# Reading a minibinder's interface with ribonuclease H

The starting design is a 68-residue minibinder that rests two helices against bacterial ribonuclease H.

Target sequence: MFSGKKPKDKGQKKVIIYTDGACLGNPGPGGYGVVLRYGKHFKELSKGFRHTTNNRMEILAAIEALRALKSDKRLHVIIHSDSQLLVKSINEGWAEKWRKNNWKRNRKDKALNADLWAMLLLEMEKHDVEFVWVKGHADIPDNERCDRLSKDAAESMHLLIDEVYESENPYKSRN

Starting binder: MSSEEKERLKDIKGYKSIIADLEKKYAELAAEKSASGSSAEKKELQRKMDKVMGQIEAGQMLLRIAEN

The predicted pose of the binder on its target:
């Protein structure tokens, strides 16, 4: 949750999103799952990747959830995640700090997953986005659904390429 | 202490807190797996443990960067 408060629109409904990432090994085949609810609208998203990490799938799930919002209006969005790292990186201002420091780890290296963090922050600028932590494995139906979606995607026959990750971490086809 | 150094120390505390919480979660899952008599349940618990370990590793990287 951001420390600042934002003005509320009268009668504006919130977009309720749950996200999850999974990886079979780390690195390894991975996937993300998203459940999106807005009024009567319900949508599920998932995709699998042949060689990636769990943390990348957690961040990517949030990116793709926001990209799925087909509205020119600024929406009020709540994203639930069981990744404390994702939620705190946003809510504590860490990701914004990394962006302001040009994603540097040192003079020559960028911060871990800078590509995805940059995309997430850009997508978040389009809406009023809050991140809320949820305890994983706690019988929250939409979170459990995302866990299943992400796992099924990672185990599927239709795995995509995480191109930025693989450019830095080459894929070995027999792994 | 400078404003920059105060912020860095706050971040370090945050990373350590997340890592500690994740390590506790990992230990809880490991105990649950050890107590299980089901091969299918053990496999699912192992998957969850691997997810948590990935988060620990990412947090440890952030901590290492912030401490240097």
């Amino acid at each position: 949750m951001f420390s600042g408060k934002k003005p509320k629109d009268k009668g504006q409904k919130k977009v309720i999103i749950y996200t999850d990432g999974a990886c079979l090994g780390n690195p390894g085949p991975g996937g993300y799952g998203v459940v999106l609810r807005y009024g009567k609208h319900f949508k599920e998203l998932s995709k699998g990747f042949r060689h990636t990490t769990n943390n990348r799938m957690e961040i990517l799930a949030a990116i793709e959830a926001l990209r799925a919002l087909k509205s020119d209006k600024r929406l009020h969005v709540i994203i639930h995640s069981d990744s404390q790292l994702l939620v705190k990186s946003i809510n504590e201002g860490w990701a914004e700090k990394w962006r302001k420091n040009n994603w540097k780890r040192n003079r020559k290296d960028k911060a871990l997953n800078a590509d995805l963090w940059a995309m997430l922050l850009l997508e978040m600028e389009k809406h009023d986005v809050e991140f809320v932590w949820v305890k994983g494995h706690a019988d929250i139906p939409d979170n459990e659904r995302c866990d299943r979606l992400s796992k099924d995607a990672a185990e599927s026959m239709h795995l995509l390429i995480d191109e930025v990750y693989e450019s830095e971490n080459p894929y070995k086809s027999r792994n | 202490m400078s404003s920059e150094e105060k912020e860095r120390l706050k971040d370090i505390k945050g990373y350590k807190s997340i890592i500690a919480d994740l390590e506790k979660k990992y230990a809880e899952l490991a105990a649950e797996k050890s107590a299980s008599g089901s091969s299918a349940e053990k496999k699912e618990l192992q998957r969850k443990m691997d997810k948590v370990m990935g988060q620990i590793e990412a947090g440890q990287m952030l901590l290492r960067i912030a401490e240097n």

On binder helix 1, Y15 and I18 lean on the target's W94, while E7 and D11 pair with its K97. On helix 2, K51 reaches the target's acidic D20, E58 and D82, and E44 and R47 pair with its K151 and D147, respectively. Farther along, binder M61, L62 and I65 meet target L112, W98 and R105. All structures and binding effects here come from computational prediction, not measurement.

## Step 1: A58D

What binding outcome is expected from A58D, relative to the starting design?

Binding is likely comparable. Like alanine, aspartate at this helix 2 position only grazes target N55 and L85, which may be why its charge is tolerated. The starting design remains the current lead.

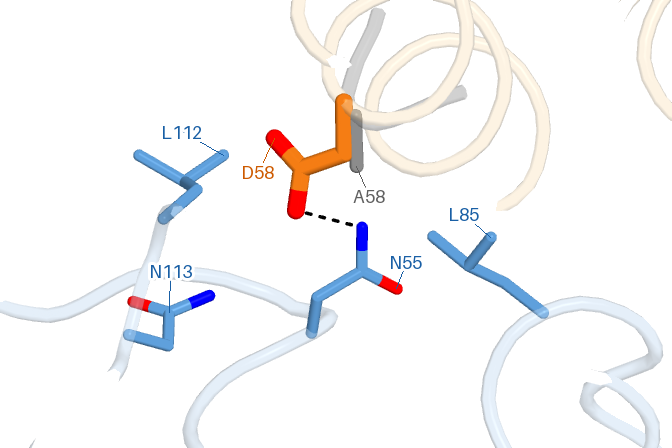
A58D, with the old side chain in gray, the new one in orange, and target residues including N55 and L85 in blue. Throughout, dashed lines are the polar contacts of just the one model drawn; the discussion ignores those that don't recur across predictions.

## Step 2: K51L

How would K51L change the binder's engagement with the target?

It is predicted to weaken engagement and is dropped. The helix 2 lysine forms salt bridges with target D20, E58 and D82 and rests against N54. The variant cannot be placed reliably, plausibly because leucine offers this acidic cluster no countercharge.

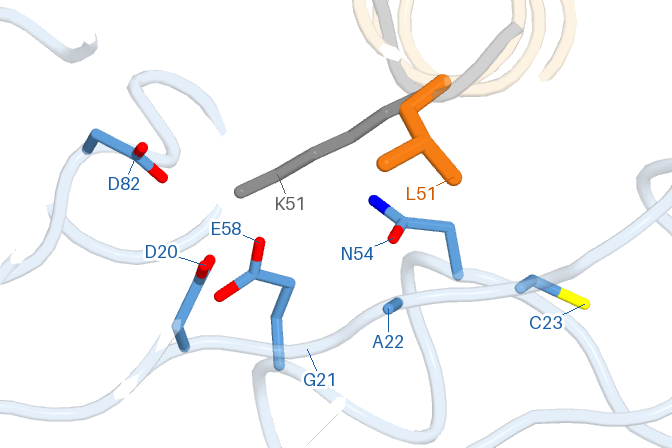
K51L beside target D20, N54, E58 and D82.

## Step 3: I18N and E44W

Do I18N and E44W leave affinity intact?

No, predicted affinity drops, and neither is kept. Binder I18 lies against target L85, K88 and W94, while E44 pairs with target K151. A polar asparagine may suit the first patch poorly, and tryptophan cannot form a salt bridge, but the pose is uncertain and the effects are inseparable.

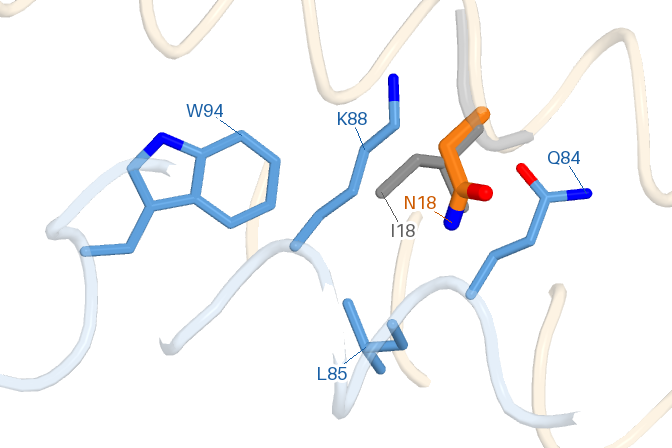
I18N laid onto the earlier pose, near target L85, K88 and W94.

## Step 4: R47H and E57N

How would you characterise the impact of R47H and E57N on the bound state?

The modelled bound state is destabilised, so the current lead stands. On helix 2, R47 pairs with target D147, whereas E57 just brushes target N26. With no dependable pose for the variant, neither substitution can be singled out.

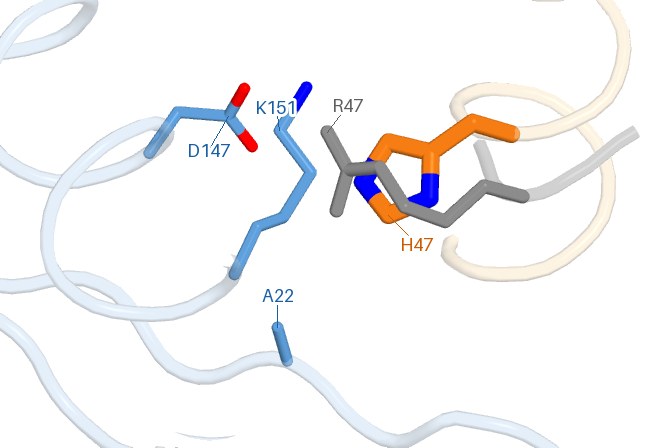
R47H near target A22, D147 and K151.

## Step 5: E7Q and R47E

How should a binder with E7Q and R47E compare with the current lead?

Predicted binding is impaired, and the pair is discarded. E7Q removes the charge facing target K97, and R47E reverses the one facing target D147. Either could matter, though the new contacts are uncertain.

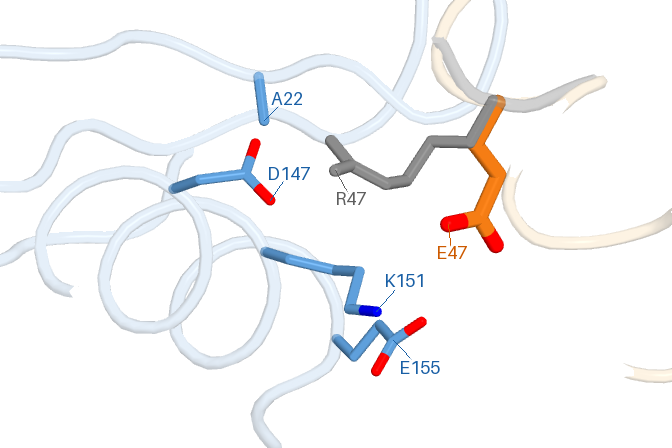
R47E laid onto the earlier pose, near target D147, K151 and E155.

## Step 6: R47S and K51H

What would R47S and K51H do to engagement?

They are expected to weaken it and are not retained. Both replace long, positive side chains that reach target acids. Serine is short and histidine mostly neutral, so lost salt bridges are a plausible cause, although no trustworthy pose emerges.

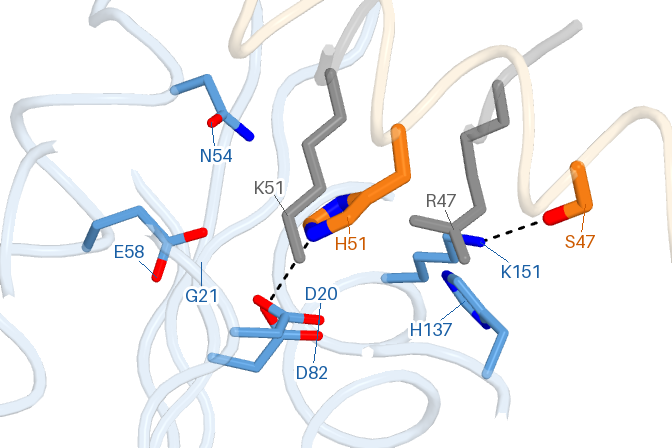
K51H and R47S with target D20, E58, D82 and K151.

## Step 7: D21Y

Does D21Y leave affinity intact?

No, computed affinity falls, and the starting design still leads. This helix 1 aspartate hardly meets target Q84, and the variant's placement is unresolved, so contacts do not explain the loss.

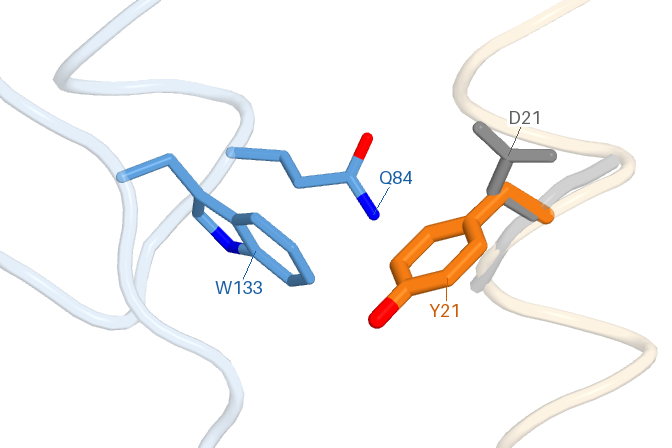
D21Y laid onto the earlier pose, near target Q84 and W133.

## Step 8: D21T

What is the impact of D21T on the bound state?

It is predicted to be greatly stabilised, and this variant becomes the current lead. Threonine still only skims target Q84, but other contacts shift. Binder L22 now rests on Q84, Q55 hydrogen-bonds to that residue's backbone, and K51 presses against target E58, while K48 loses its hydrogen bond to target H137. The benefit may therefore be indirect, through how the helices settle.

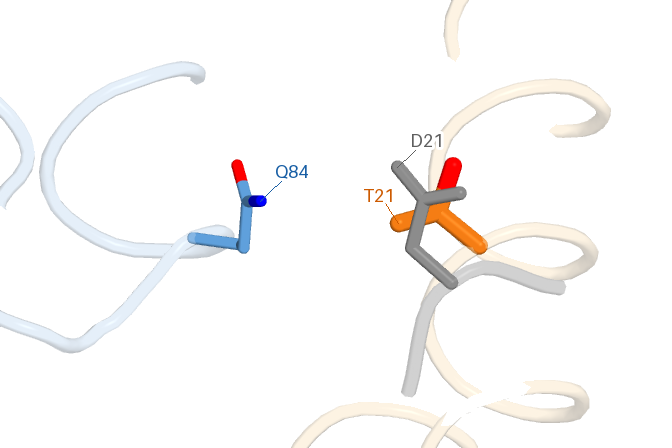
D21T beside target Q84.

## Step 9: I65F

What binding outcome is expected from I65F?

Binding is likely much impaired, so isoleucine stays. In the current lead, it sits against target L112 near the end of helix 2. A rigid aromatic ring may be too bulky there, though no reliable pose confirms this.

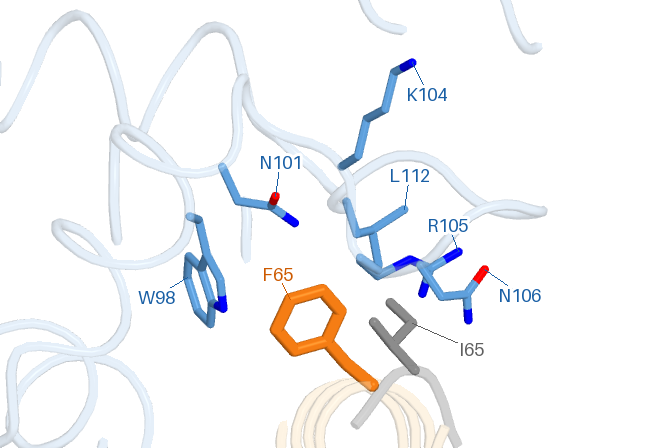
I65F among target W98, R105, N106 and L112.

## Step 10: I65H

How would I65H change engagement?

It sharply weakens predicted engagement and is set aside. Histidine gives up the contact with target L112 and merely brushes R105, while binder L22 leaves target Q84. Together with phenylalanine, this suggests that rings fit poorly here.

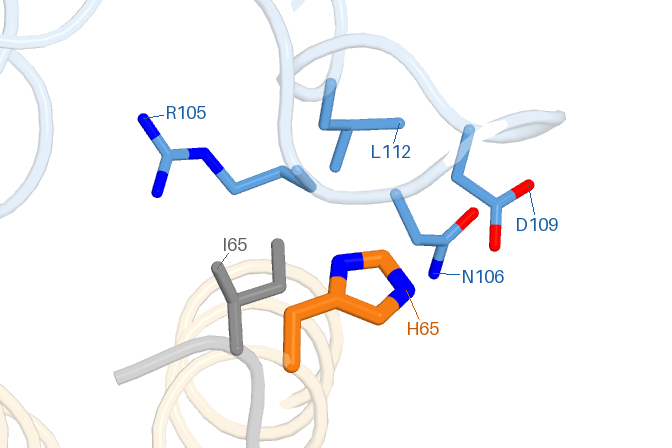
I65H near target R105, D109 and L112.

## Step 11: Y15V and R47I

Is affinity preserved with Y15V and R47I?

No, predicted affinity falls steeply, and both are dropped. Valine still meets target W94, but isoleucine trades arginine's packing against target K151 for glancing contact with C23 and L24. Binder D11 shifts near the like-charged target E92, and L22 and K51 lose packing. Either substitution could be responsible.

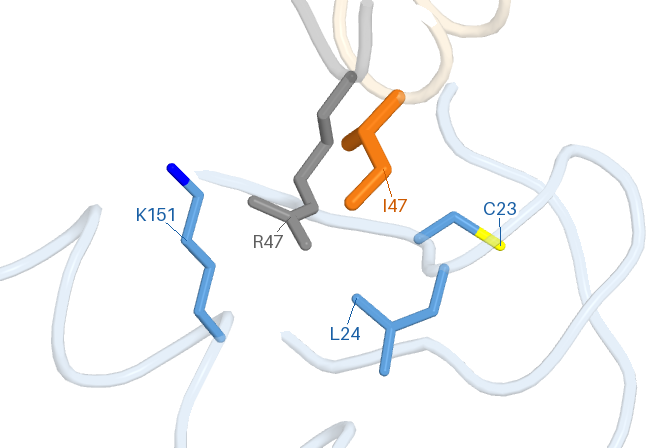
R47I near target C23, L24 and K151.

## Step 12: L62V

How does L62V affect the bound state?

The computed bound state is strongly destabilised, so leucine is retained. From helix 2, it nestles against target W98 and L112. The shorter, beta-branched valine may fail to reach this hydrophobic patch, although its pose is uncertain.

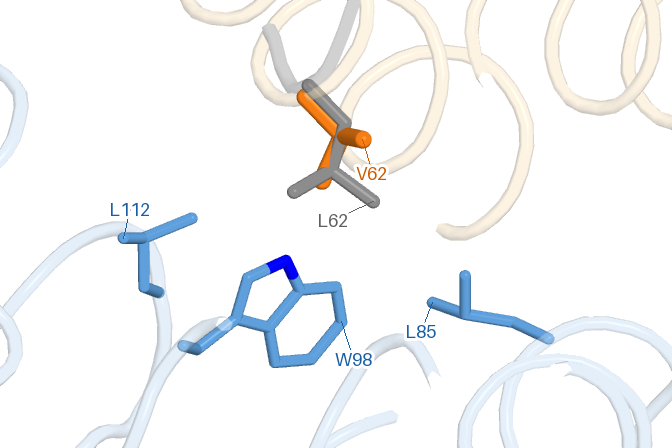
L62V laid onto the earlier pose, near target L85, W98 and L112.

## Step 13: I18M

How should I18M compare with the current lead?

Predicted binding improves, and I18M is carried forward alongside D21T. Methionine keeps isoleucine's contacts with target Q84, L85, K88 and W94, and binder A58 now settles against L85. A flexible hydrophobic chain may fit this patch more closely.

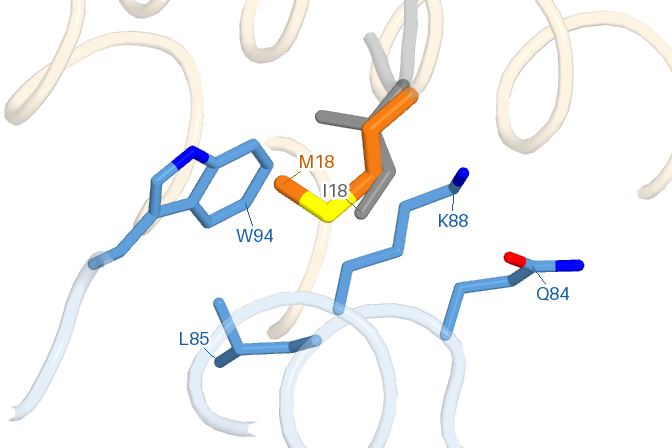
I18M among target Q84, L85, K88 and W94.

## Step 14: R47H

What would R47H alone do to engagement?

It is expected to weaken engagement greatly and is not kept. Arginine pairs with target D147 and lies along K151, whereas histidine rests on target L24. That small polar ring may compensate poorly for the lost contacts.

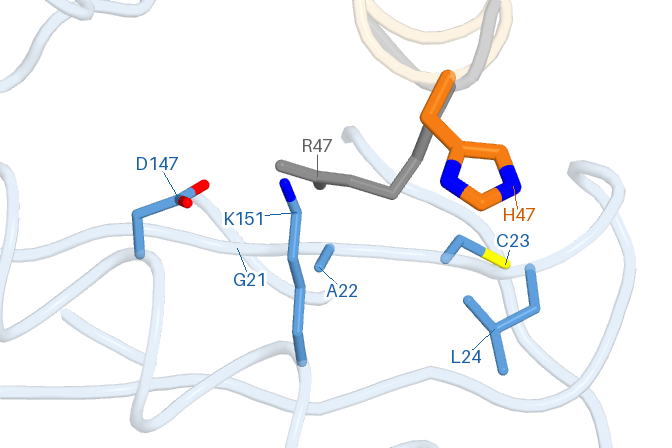
R47H with target L24, D147 and K151.

## Step 15: R47E

Does R47E alone leave affinity intact?

No, modelled affinity drops sharply, and arginine stays. Glutamate might attract target K151, but it could also be repelled by D147, arginine's partner. Repulsion is only an inference, since the variant has no convincing pose.

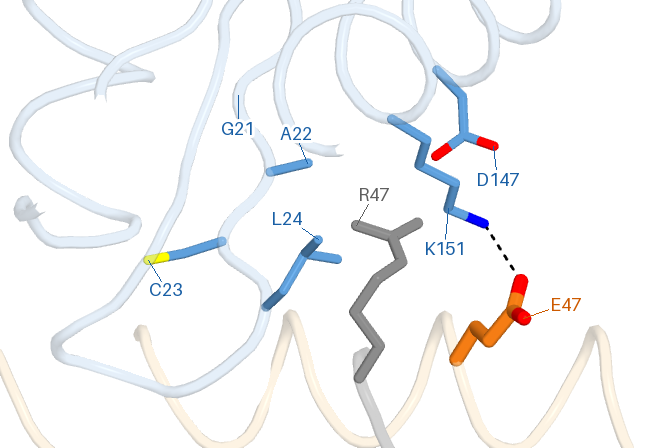
R47E with target L24, D147 and K151.

## Step 16: T21D and I65A

How would you characterise the impact of T21D and I65A on the bound state?

The predicted bound state is stabilised, and both enter the current lead. The restored D21 still only grazes target Q84. A65 tucks against target R105, whereas I65 meets K108 in the preceding lead. Binder K25 gains a hydrogen bond to the backbone of target G136, and K48 a salt bridge with target D147, while D11 and M61 lose some packing. A small residue may suit position 65, but neither substitution is isolated here.

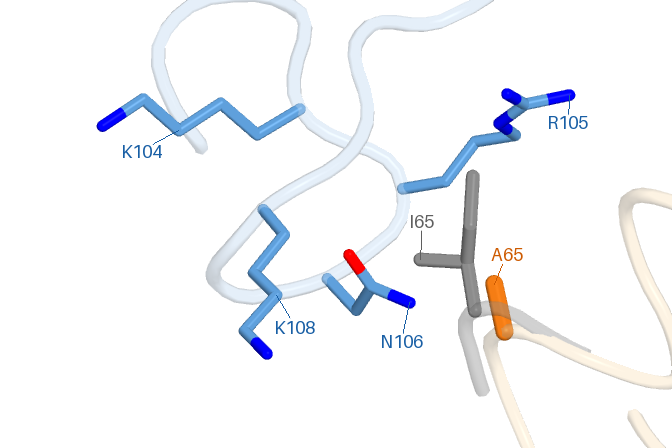
I65A near target R105 and K108.

## Step 17: K48R

What binding outcome is expected from K48R?

Binding is likely comparable, and the current lead is unchanged. Both side chains rest on target H137, and arginine exchanges the salt bridge to target D147 for a hydrogen bond to H137. Binder K25 and E32 lose hydrogen bonds to target G136 and H137, apparently at little net cost.

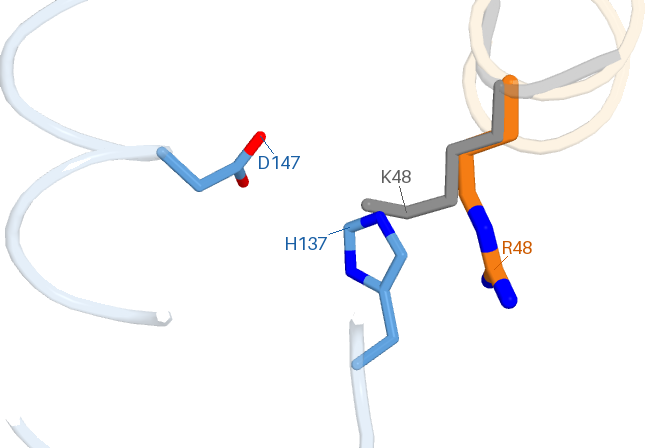
K48R beside target H137 and D147.

## Step 18: R47L

How would R47L change engagement?

It leaves predicted engagement about the same and is not adopted. Leucine lies against target L24 instead of D147 and K151, and binder K25, E32 and K48 lose polar contacts. Hydrophobic packing may offset these losses, which suggests that arginine's salt bridge is replaceable in this design.

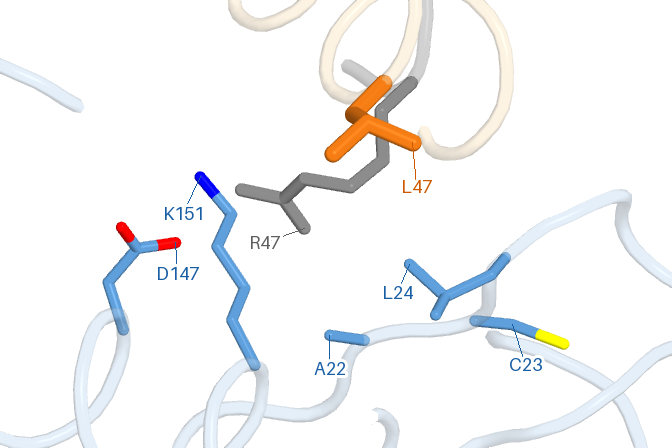
R47L with target L24, D147 and K151.

## The overall best design

The design from step 16 ranks highest, with a confidently modelled interface and far better predicted binding than the start. Because position 21 returns to aspartate, it differs from the start only by I18M and I65A.

Final binder: MSSEEKERLKDIKGYKSMIADLEKKYAELAAEKSASGSSAEKKELQRKMDKVMGQIEAGQMLLRAAEN

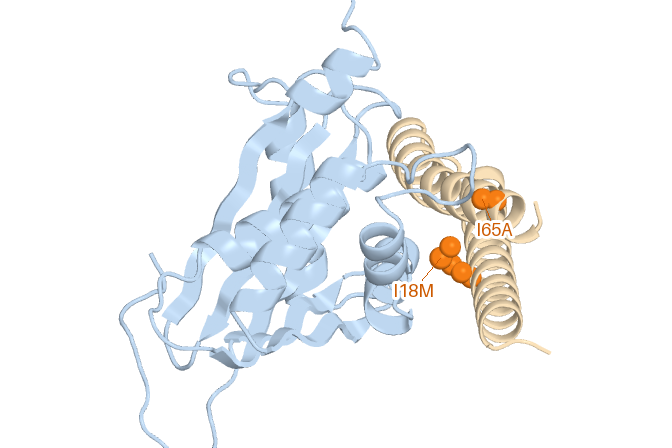
The final complex, with the target in pale blue, the binder in pale orange, and side chains that differ from the start as orange spheres.

## What this target wants from a binder

The predictions favor a lysine at binder position 51, facing target D20, E58 and D82, together with well-fitted hydrophobic side chains: methionine at 18 against target L85 and W94, and leucine at 62 against target W98. Binder Y15 and the acids at 7, 11 and 44 add packing and salt bridges, though their individual worth is untested.

At position 65, alanine appears in the best design, while phenylalanine and histidine fare badly. Position 47 suits arginine and, in the best design, accepts leucine. Position 21 seems to depend on context: threonine helps greatly at first, yet aspartate serves alongside M18 and A65. A58D and K48R make little difference.

Besides rings at 65, the predictions argue against leucine at 51, valine at 62, tyrosine at 21, and histidine or glutamate at 47.